Designing a nanobody against a Chloroflexota HAD family hydrolase

A tyrosine on a loop of the target, surrounded by side chains of the starting nanobody, is the landmark of this site on a HAD family hydrolase from Chloroflexota. All structures and binding effects here are model predictions, and experiments might show otherwise.

Target sequence: MRLKIFFDVDYTILAVDNSLRPGTRDTFEKLISDGHDVYIWSGVGLRNAEIRHHDLQDLVSGVYRKPIQNYVAGLLEFDVPHWPDFVIDDYPEIVETFGGVVCQPYYFRSASDDEMERIYGIISEFAETGESAQVGYRAATNGRPPTQE

Starting nanobody (VHH) sequence: QVQLQESGGGLVQPGGSLRLSCAASGLDISKSDVGWFRQAPGKEREFVAMIRFSGGYTDYADSVKGRFTISRDNGKNTVYLQMDSLKPEDTAVYYCAAFEFIYRNGQLVYLSSSWGQGTQVTVSS

A model of the two together, with the target as the first chain:
Amino acid sequence: MRLKIFFDVDYTILAVDNSLRPGTRDTFEKLISDGHDVYIWSGVGLRNAEIRHHDLQDLVSGVYRKPIQNYVAGLLEFDVPHWPDFVIDDYPEIVETFGGVVCQPYYFRSASDDEMERIYGIISEFAETGESAQVGYRAATNGRPPTQE
Amino acid sequence: QVQLQESGGGLVQPGGSLRLSCAASGLDISKSDVGWFRQAPGKEREFVAMIRFSGGYTDYADSVKGRFTISRDNGKNTVYLQMDSLKPEDTAVYYCAAFEFIYRNGQLVYLSSSWGQGTQVTVSS
């Protein structure tokens, strides 16, 4: 299953000291190799500068504003042109809306943090089976609308 | 000028309690995520507790859940960490940090981060 995967920025891939969560680049590379598209979004605005600072710009298919409420309607409001098939976020409500993983928050740099490896495993299970039994996985409340070609 | 001033550290016996304060000036904690972090000698700085301005959510490291409580008094522009049932492994320098957001053109925009100087907590018999 090919997925459009949306990662939150703050507390998900970046800590408060602007450190990149260990394994983020490797995970993005593996997801792209698996045939997925990786997107970045944030409730605080467009984070292109942070993505460039960490040399991730070649791995990310788009950068958008994230709705912080009314998540489905917010896709149109913020001109997000893709349905999020899988969302990685420390905030459960948006994850429960679209399906994905509620991750452990990454508040401060930690070389021993291994959450990105766990997240990759969950994405891989979901892509193969349509579900996961792992902690933090949430099935979508709102499925992708039927689309016409 | 933004300043965060921690206070309330000290020496306490195991099972005792302390309340740390983080008094802010030059920023509005009601529009900030504010957290407590700690660093023991020879260890990396680690997350302890966070209070988020949006939704008022609190979050804790597993090692302190049920023992520590973070709270905010917007009138005093101060964040507190109530530490109960203290253990020797809680011995560390405790830092507060604030992550300020502003509302611009109908959107939240990240503005800045600030760190305090730290306060020592020692739990020893």

Numbering is sequential along each chain and follows no antibody scheme. The landmark tyrosine is target Y107, which meets binder F37, F47, M50 and D59. Each variant is made from the baseline, the best design so far.

1. Problem: Binder Y110, in CDR3, rests against target V44. What is the expected effect on binding of Y to P at position 110? Solution: Little effect is expected, and the baseline stays. Proline still meets V44, although binder F101 loses its contact there. In this pose, a small nonpolar ring appears to serve as well as the aromatic one.

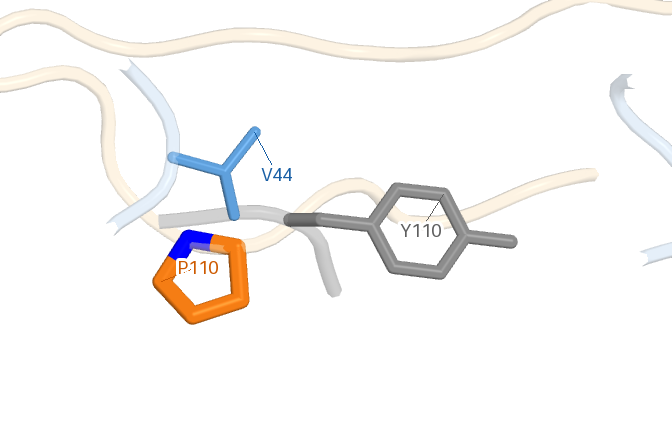
Y to P at binder position 110, with the old side chain in gray, the new one in orange and target V44 in blue. In every panel, a dashed line is a polar contact in that particular model; only those that persist from model to model count as bonds in the text.

2. Problem: Binder G55, in CDR2, has no consistent contact with the target. Is G to D at position 55 predicted to bind better or worse than the baseline? Solution: Far worse; predicted binding drops sharply, so glycine stays. The variant cannot be placed reliably on the target, leaving no contacts to explain the result. The loop may need glycine's flexibility or may tolerate a negative charge poorly.

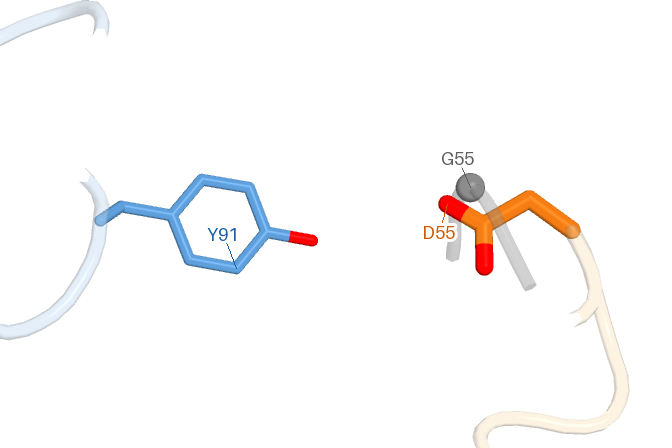
G to D at binder position 55, overlaid on the baseline pose, with target Y91.

3. Problem: Binder M50, in CDR2, lies against target Y107. Which way does predicted affinity move with M to Y at position 50? Solution: Steeply downward, and methionine is kept. No dependable binding pose emerges. A flexible methionine can mold itself around Y107, whereas a rigid, larger ring probably crowds this space.

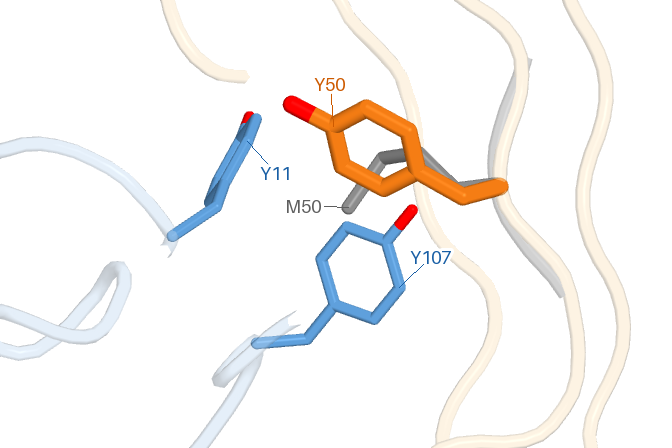
M to Y at binder position 50, overlaid on the baseline pose, with target Y11 and Y107.

4. Problem: Binder S113, in CDR3, only grazes target V16. In predicted binding, is S to M at position 113 an improvement or a regression? Solution: Neither; it performs on par, and serine stays. Methionine does settle against V16, but the added nonpolar contact seems to be worth little.

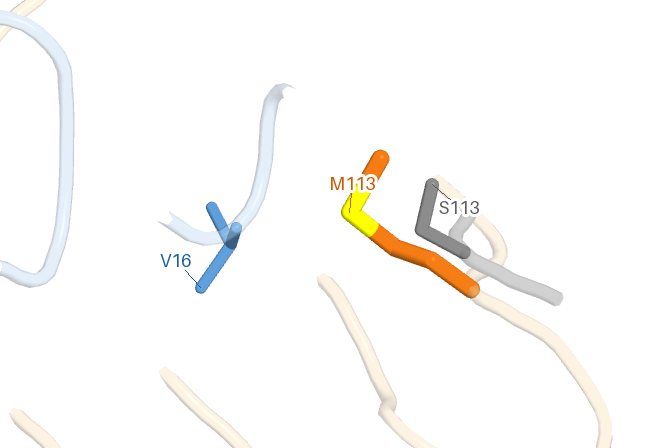
S to M at binder position 113, with target V16.

5. Problem: Binder S54, in CDR2, just brushes target Y91. How is S to R at position 54 expected to affect binding? Solution: It is expected to enhance binding, and this variant becomes the baseline. Arginine lies against target I68 and Y91, and its backbone hydrogen-bonds to Y91. The longer side chain plausibly reaches surface that serine cannot cover.

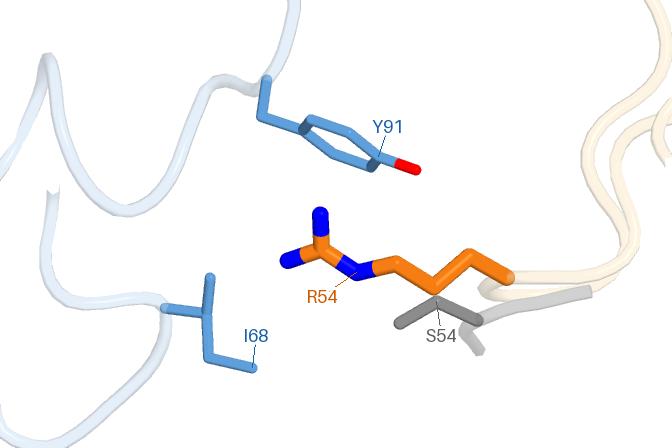
S to R at binder position 54, with target I68 and Y91.

6. Problem: Binder R52, in CDR2, forms a salt bridge with target D90 and sits among Y11, Y91 and Y107, hydrogen-bonding to the last two. Does R to W at position 52 make modelled binding better or worse? Solution: Much worse, so arginine remains. The model finds no convincing placement for the variant. Tryptophan cannot pair with the charge of D90, and its broad ring probably fits badly among the tyrosines.

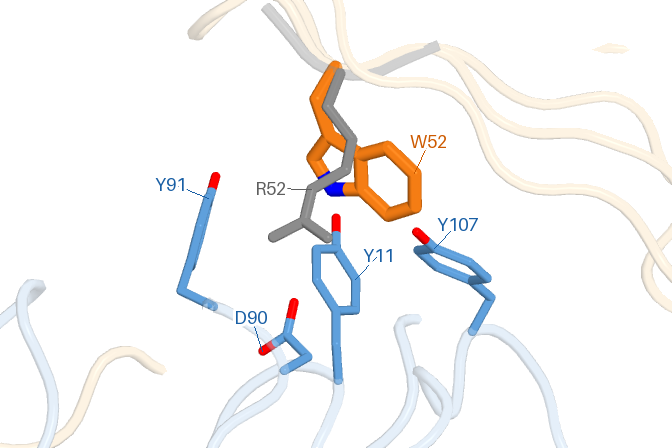
R to W at binder position 52, overlaid on the baseline pose, with target Y11, D90, Y91 and Y107.

7. Problem: Binder F99, in CDR3, makes a nonpolar contact with target V16. In which direction does computed affinity move with F to K at position 99? Solution: Strongly upward, and the mutation joins the baseline. The pose shifts, and lysine lies along target D10, Y11 and V16. It forms a salt bridge with D10 and hydrogen bonds to N18 and the backbones of A15 and V16. Binder D33 also gains packing against target Y11, and binder F37 against target V16 and Y107. The polar groups in this pocket appear to suit an amine well enough to outweigh the nearby positive charge of target R47.

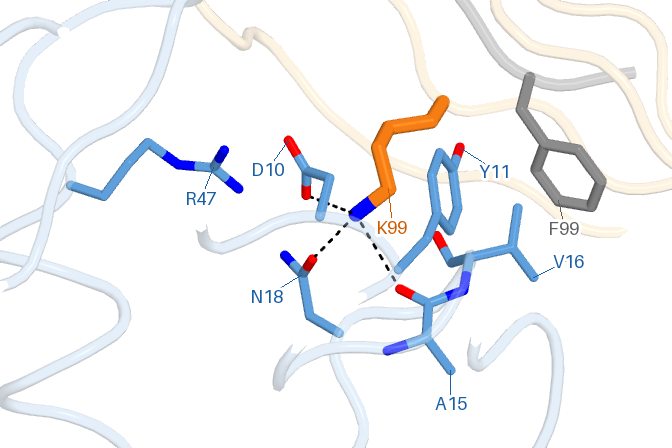
F to K at binder position 99, with target D10, Y11, A15, V16, N18 and R47.

8. Problem: Binder Y110 now hydrogen-bonds to target N18, leans on R47 and E50, and shares a backbone-to-backbone hydrogen bond with V44. On this baseline, is Y to P at position 110 a predicted improvement or regression? Solution: A large regression, so tyrosine stays. Proline touches only V44. Binder M50 and A97 also lose target V16, and binder K99 loses its packing against target D10. Proline lacks both the phenol group and a backbone NH, which probably matters now that the shifted pose makes more use of this residue than in variant 1.

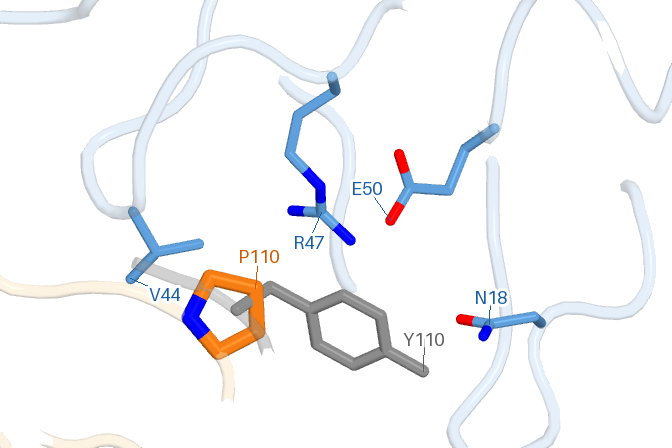
Y to P at binder position 110, with target N18, V44, R47 and E50.

9. Problem: Binder Y57, in CDR2, makes only glancing contact with target Y107. What should Y to R at position 57 do to predicted binding? Solution: It is expected to strengthen binding, and the mutation is carried forward. Arginine forms a salt bridge with target D90, hydrogen-bonds to its backbone and rests on Y91, while binder R54 regains its backbone hydrogen bond to Y91. Giving the acidic D90 another positive partner is the likely benefit.

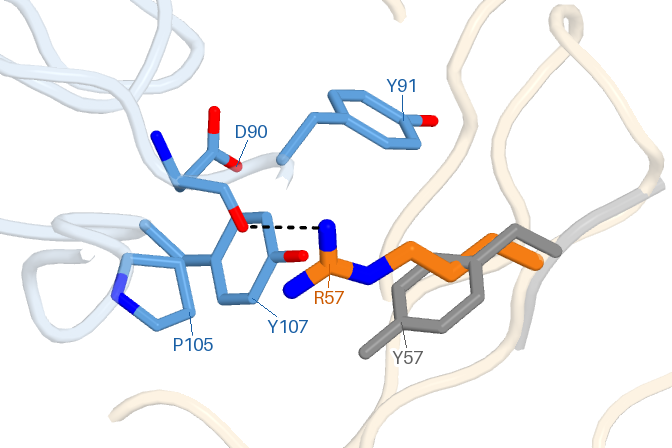
Y to R at binder position 57, with target D90, Y91, P105 and Y107.

10. Problem: Binder S113 now hydrogen-bonds to the backbone of target V16. Is S to T at position 113 predicted to bind better or worse? Solution: Neither; it is about the same, and the baseline stands. Threonine keeps the bond and adds packing against V16, but binder F37, A97 and K99 lose packing against target Y107, V16 and Y11, respectively. These changes may cancel, or each may matter little.

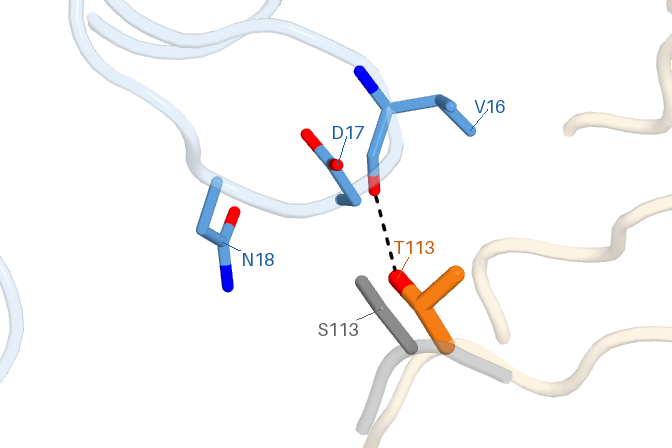
S to T at binder position 113, with target V16, D17 and N18.

11. Problem: Binder A98, near the start of CDR3, scarcely reaches target V16. Where does predicted affinity go with A to P at position 98? Solution: Sharply downward, and alanine is retained. Proline has just as little contact with V16. Binder Y110 gains a hydrogen bond to the V16 backbone, but binder M50 and A97 lose V16, and binder F37 loses target Y107. The harm is probably indirect, with proline distorting the backbone that positions neighboring K99.

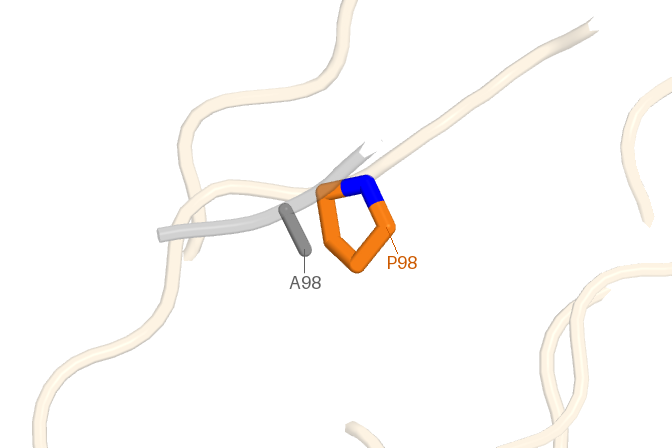
A to P at binder position 98, with no target residue near enough to be drawn.

12. Problem: Binder R52 still pairs with target D90, nestles among Y11, Y91 and Y107, and hydrogen-bonds to Y107. For modelled binding, is R to N at position 52 an improvement or a regression? Solution: A regression, and the baseline is unchanged. Asparagine only skims Y11, and binder R54 loses its hydrogen bonds to target I68 and Y91, although binder S113 picks up target D17. A short, neutral side chain seems unable to replace either the salt bridge or the packing.

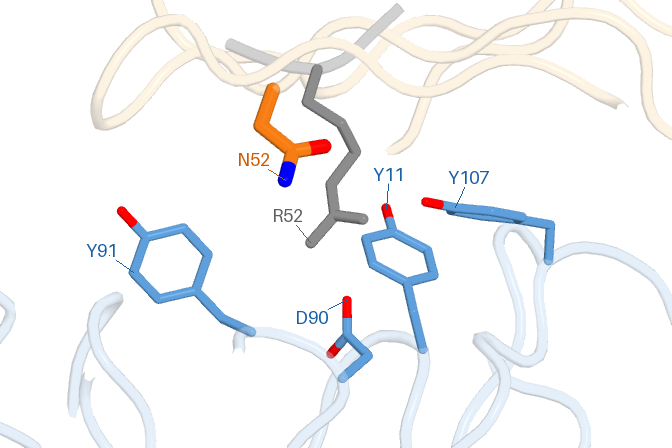
R to N at binder position 52, with target Y11, D90, Y91 and Y107.

13. Problem: Binder F101, in CDR3, presses against target V44. What effect on binding is expected from F to E at position 101? Solution: It is expected to diminish binding, so phenylalanine stays. Glutamate still reaches V44, but binder F37 loses target Y107, and binder M50 and A97 lose target V16. A carboxylate is probably a poor partner for valine, since it sheds water without gaining an opposite charge.

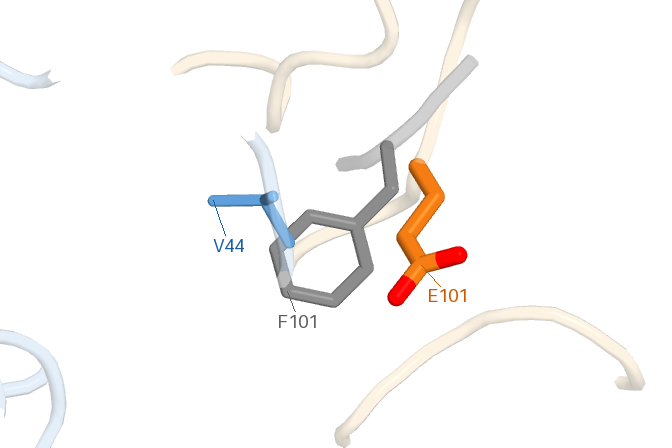
F to E at binder position 101, with target V44.

14. Problem: Binder R54 lies against target I68 and Y91, hydrogen-bonds to the I68 backbone and, through its own backbone, to Y91. It also sits near the like charge of target K66. Does R to G at position 54 leave computed binding better or worse? Solution: About the same, and arginine remains in the baseline. Glycine makes no lasting contact, so the contacts alone do not explain the tie. Relief of repulsion from K66 may offset the loss, or R54 may matter less with binder K99 and R57 in place.

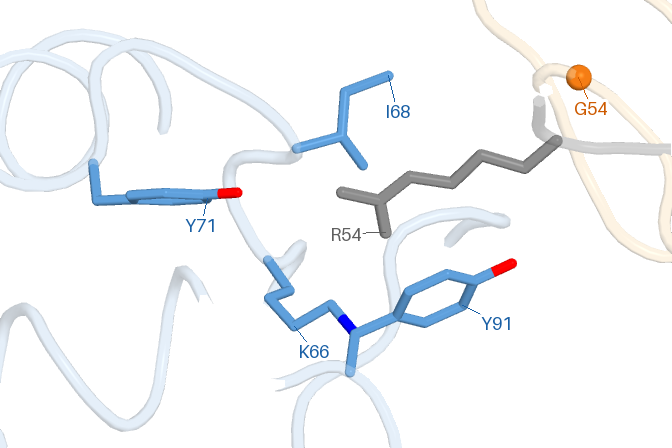
R to G at binder position 54, with target K66, I68, Y71 and Y91.

15. Problem: Binder V109, in CDR3, lightly brushes target V44, G45 and R65. Which way does predicted affinity move with V to I at position 109? Solution: It essentially stays put, and valine is kept. Isoleucine makes the same faint contacts, suggesting that its extra carbon finds nothing to fill.

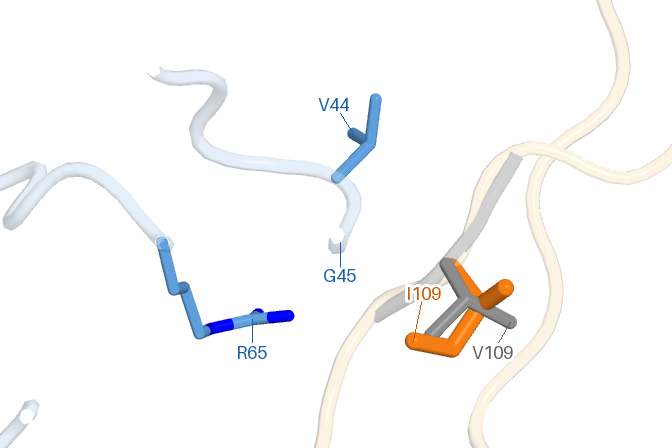
V to I at binder position 109, with target V44, G45 and R65.

16. Problem: Binder R52 holds its salt bridge to target D90, its hydrogen bond to Y107 and its place among Y11, Y91 and Y107. Is R to K at position 52 an improvement or a regression in predicted binding? Solution: A regression, so arginine stays. Lysine makes the same kinds of contact, while binder R54 loses its hydrogen bonds to target I68 and Y91 and its packing against Y91. Variant 14 gives up those contacts at no clear cost, so they are an incomplete explanation. Arginine's flat guanidinium group may simply fit the tyrosines and D90 better.

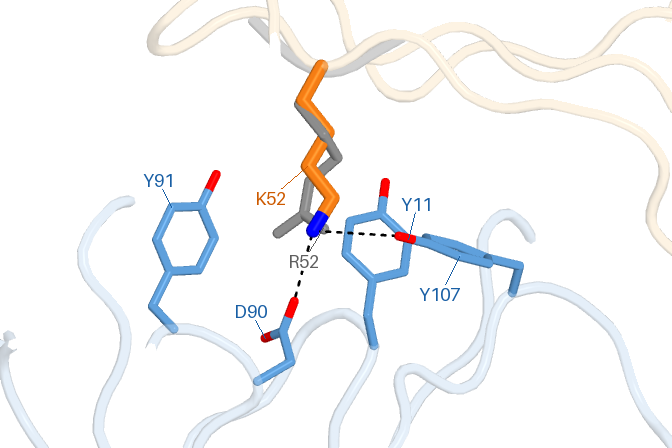
R to K at binder position 52, with target Y11, D90, Y91 and Y107.

17. Problem: The hydroxyl of binder S113 hydrogen-bonds to the backbone of target V16. What is the expected effect of S to V at position 113? Solution: No appreciable effect on binding is expected, and serine stays. Valine loses the bond and only grazes V16, and binder F37, A97 and K99 lose the same packing as in variant 10. The hydrogen bond therefore appears dispensable.

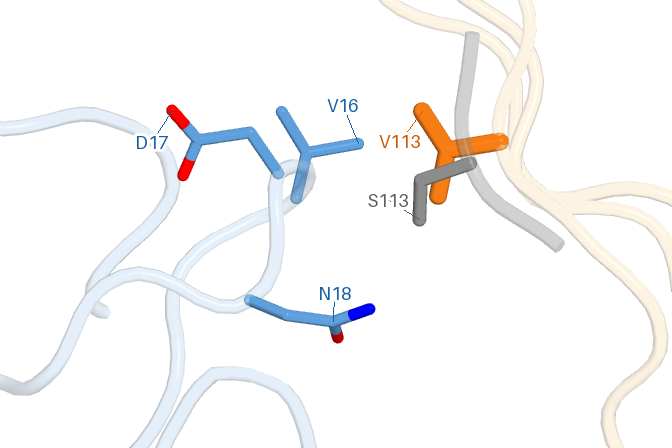
S to V at binder position 113, with target V16, D17 and N18.

The best design overall is variant 9, which combines S to R at position 54, Y to R at position 57 and F to K at position 99. It is predicted to bind far better than the starting nanobody, and its interface is modelled with confidence.

Final sequence: QVQLQESGGGLVQPGGSLRLSCAASGLDISKSDVGWFRQAPGKEREFVAMIRFRGGRTDYADSVKGRFTISRDNGKNTVYLQMDSLKPEDTAVYYCAAKEFIYRNGQLVYLSSSWGQGTQVTVSS

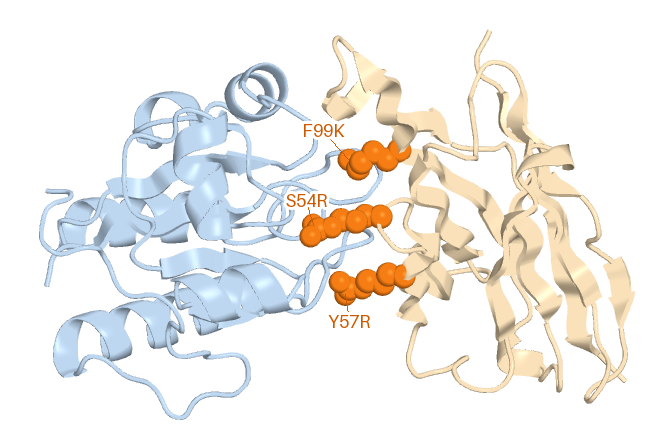
The whole final complex, with the target in pale blue, the binder in pale orange and the side chains that differ from the start as orange spheres.

Against this target, the predictions favor positive side chains that reach its acidic loop residues: lysine at binder position 99 for target D10, and arginines at binder positions 52 and 57 for target D90 and the nearby tyrosines. Charge alone seems insufficient at position 52, where lysine falls short, as do asparagine and tryptophan. Arginine at position 54 helps when introduced, although glycine later matches it.

Around these charges, the predictions favor keeping the binder's flexible M50 against target V16 and Y107, its nonpolar F101 against target V44 and, once K99 is present, its Y110 against target N18, R47 and E50. Binder framework residues F37, R45, F47 and W115 cover target Y107 and F108, though no variant tests them. Binder positions 109 and 113 tolerate the mutations tried without gaining from them. The changes to avoid are aspartate at 55, glutamate at 101, tyrosine at 50, replacement of arginine at 52, and proline at 98 or, in the final pose, at 110.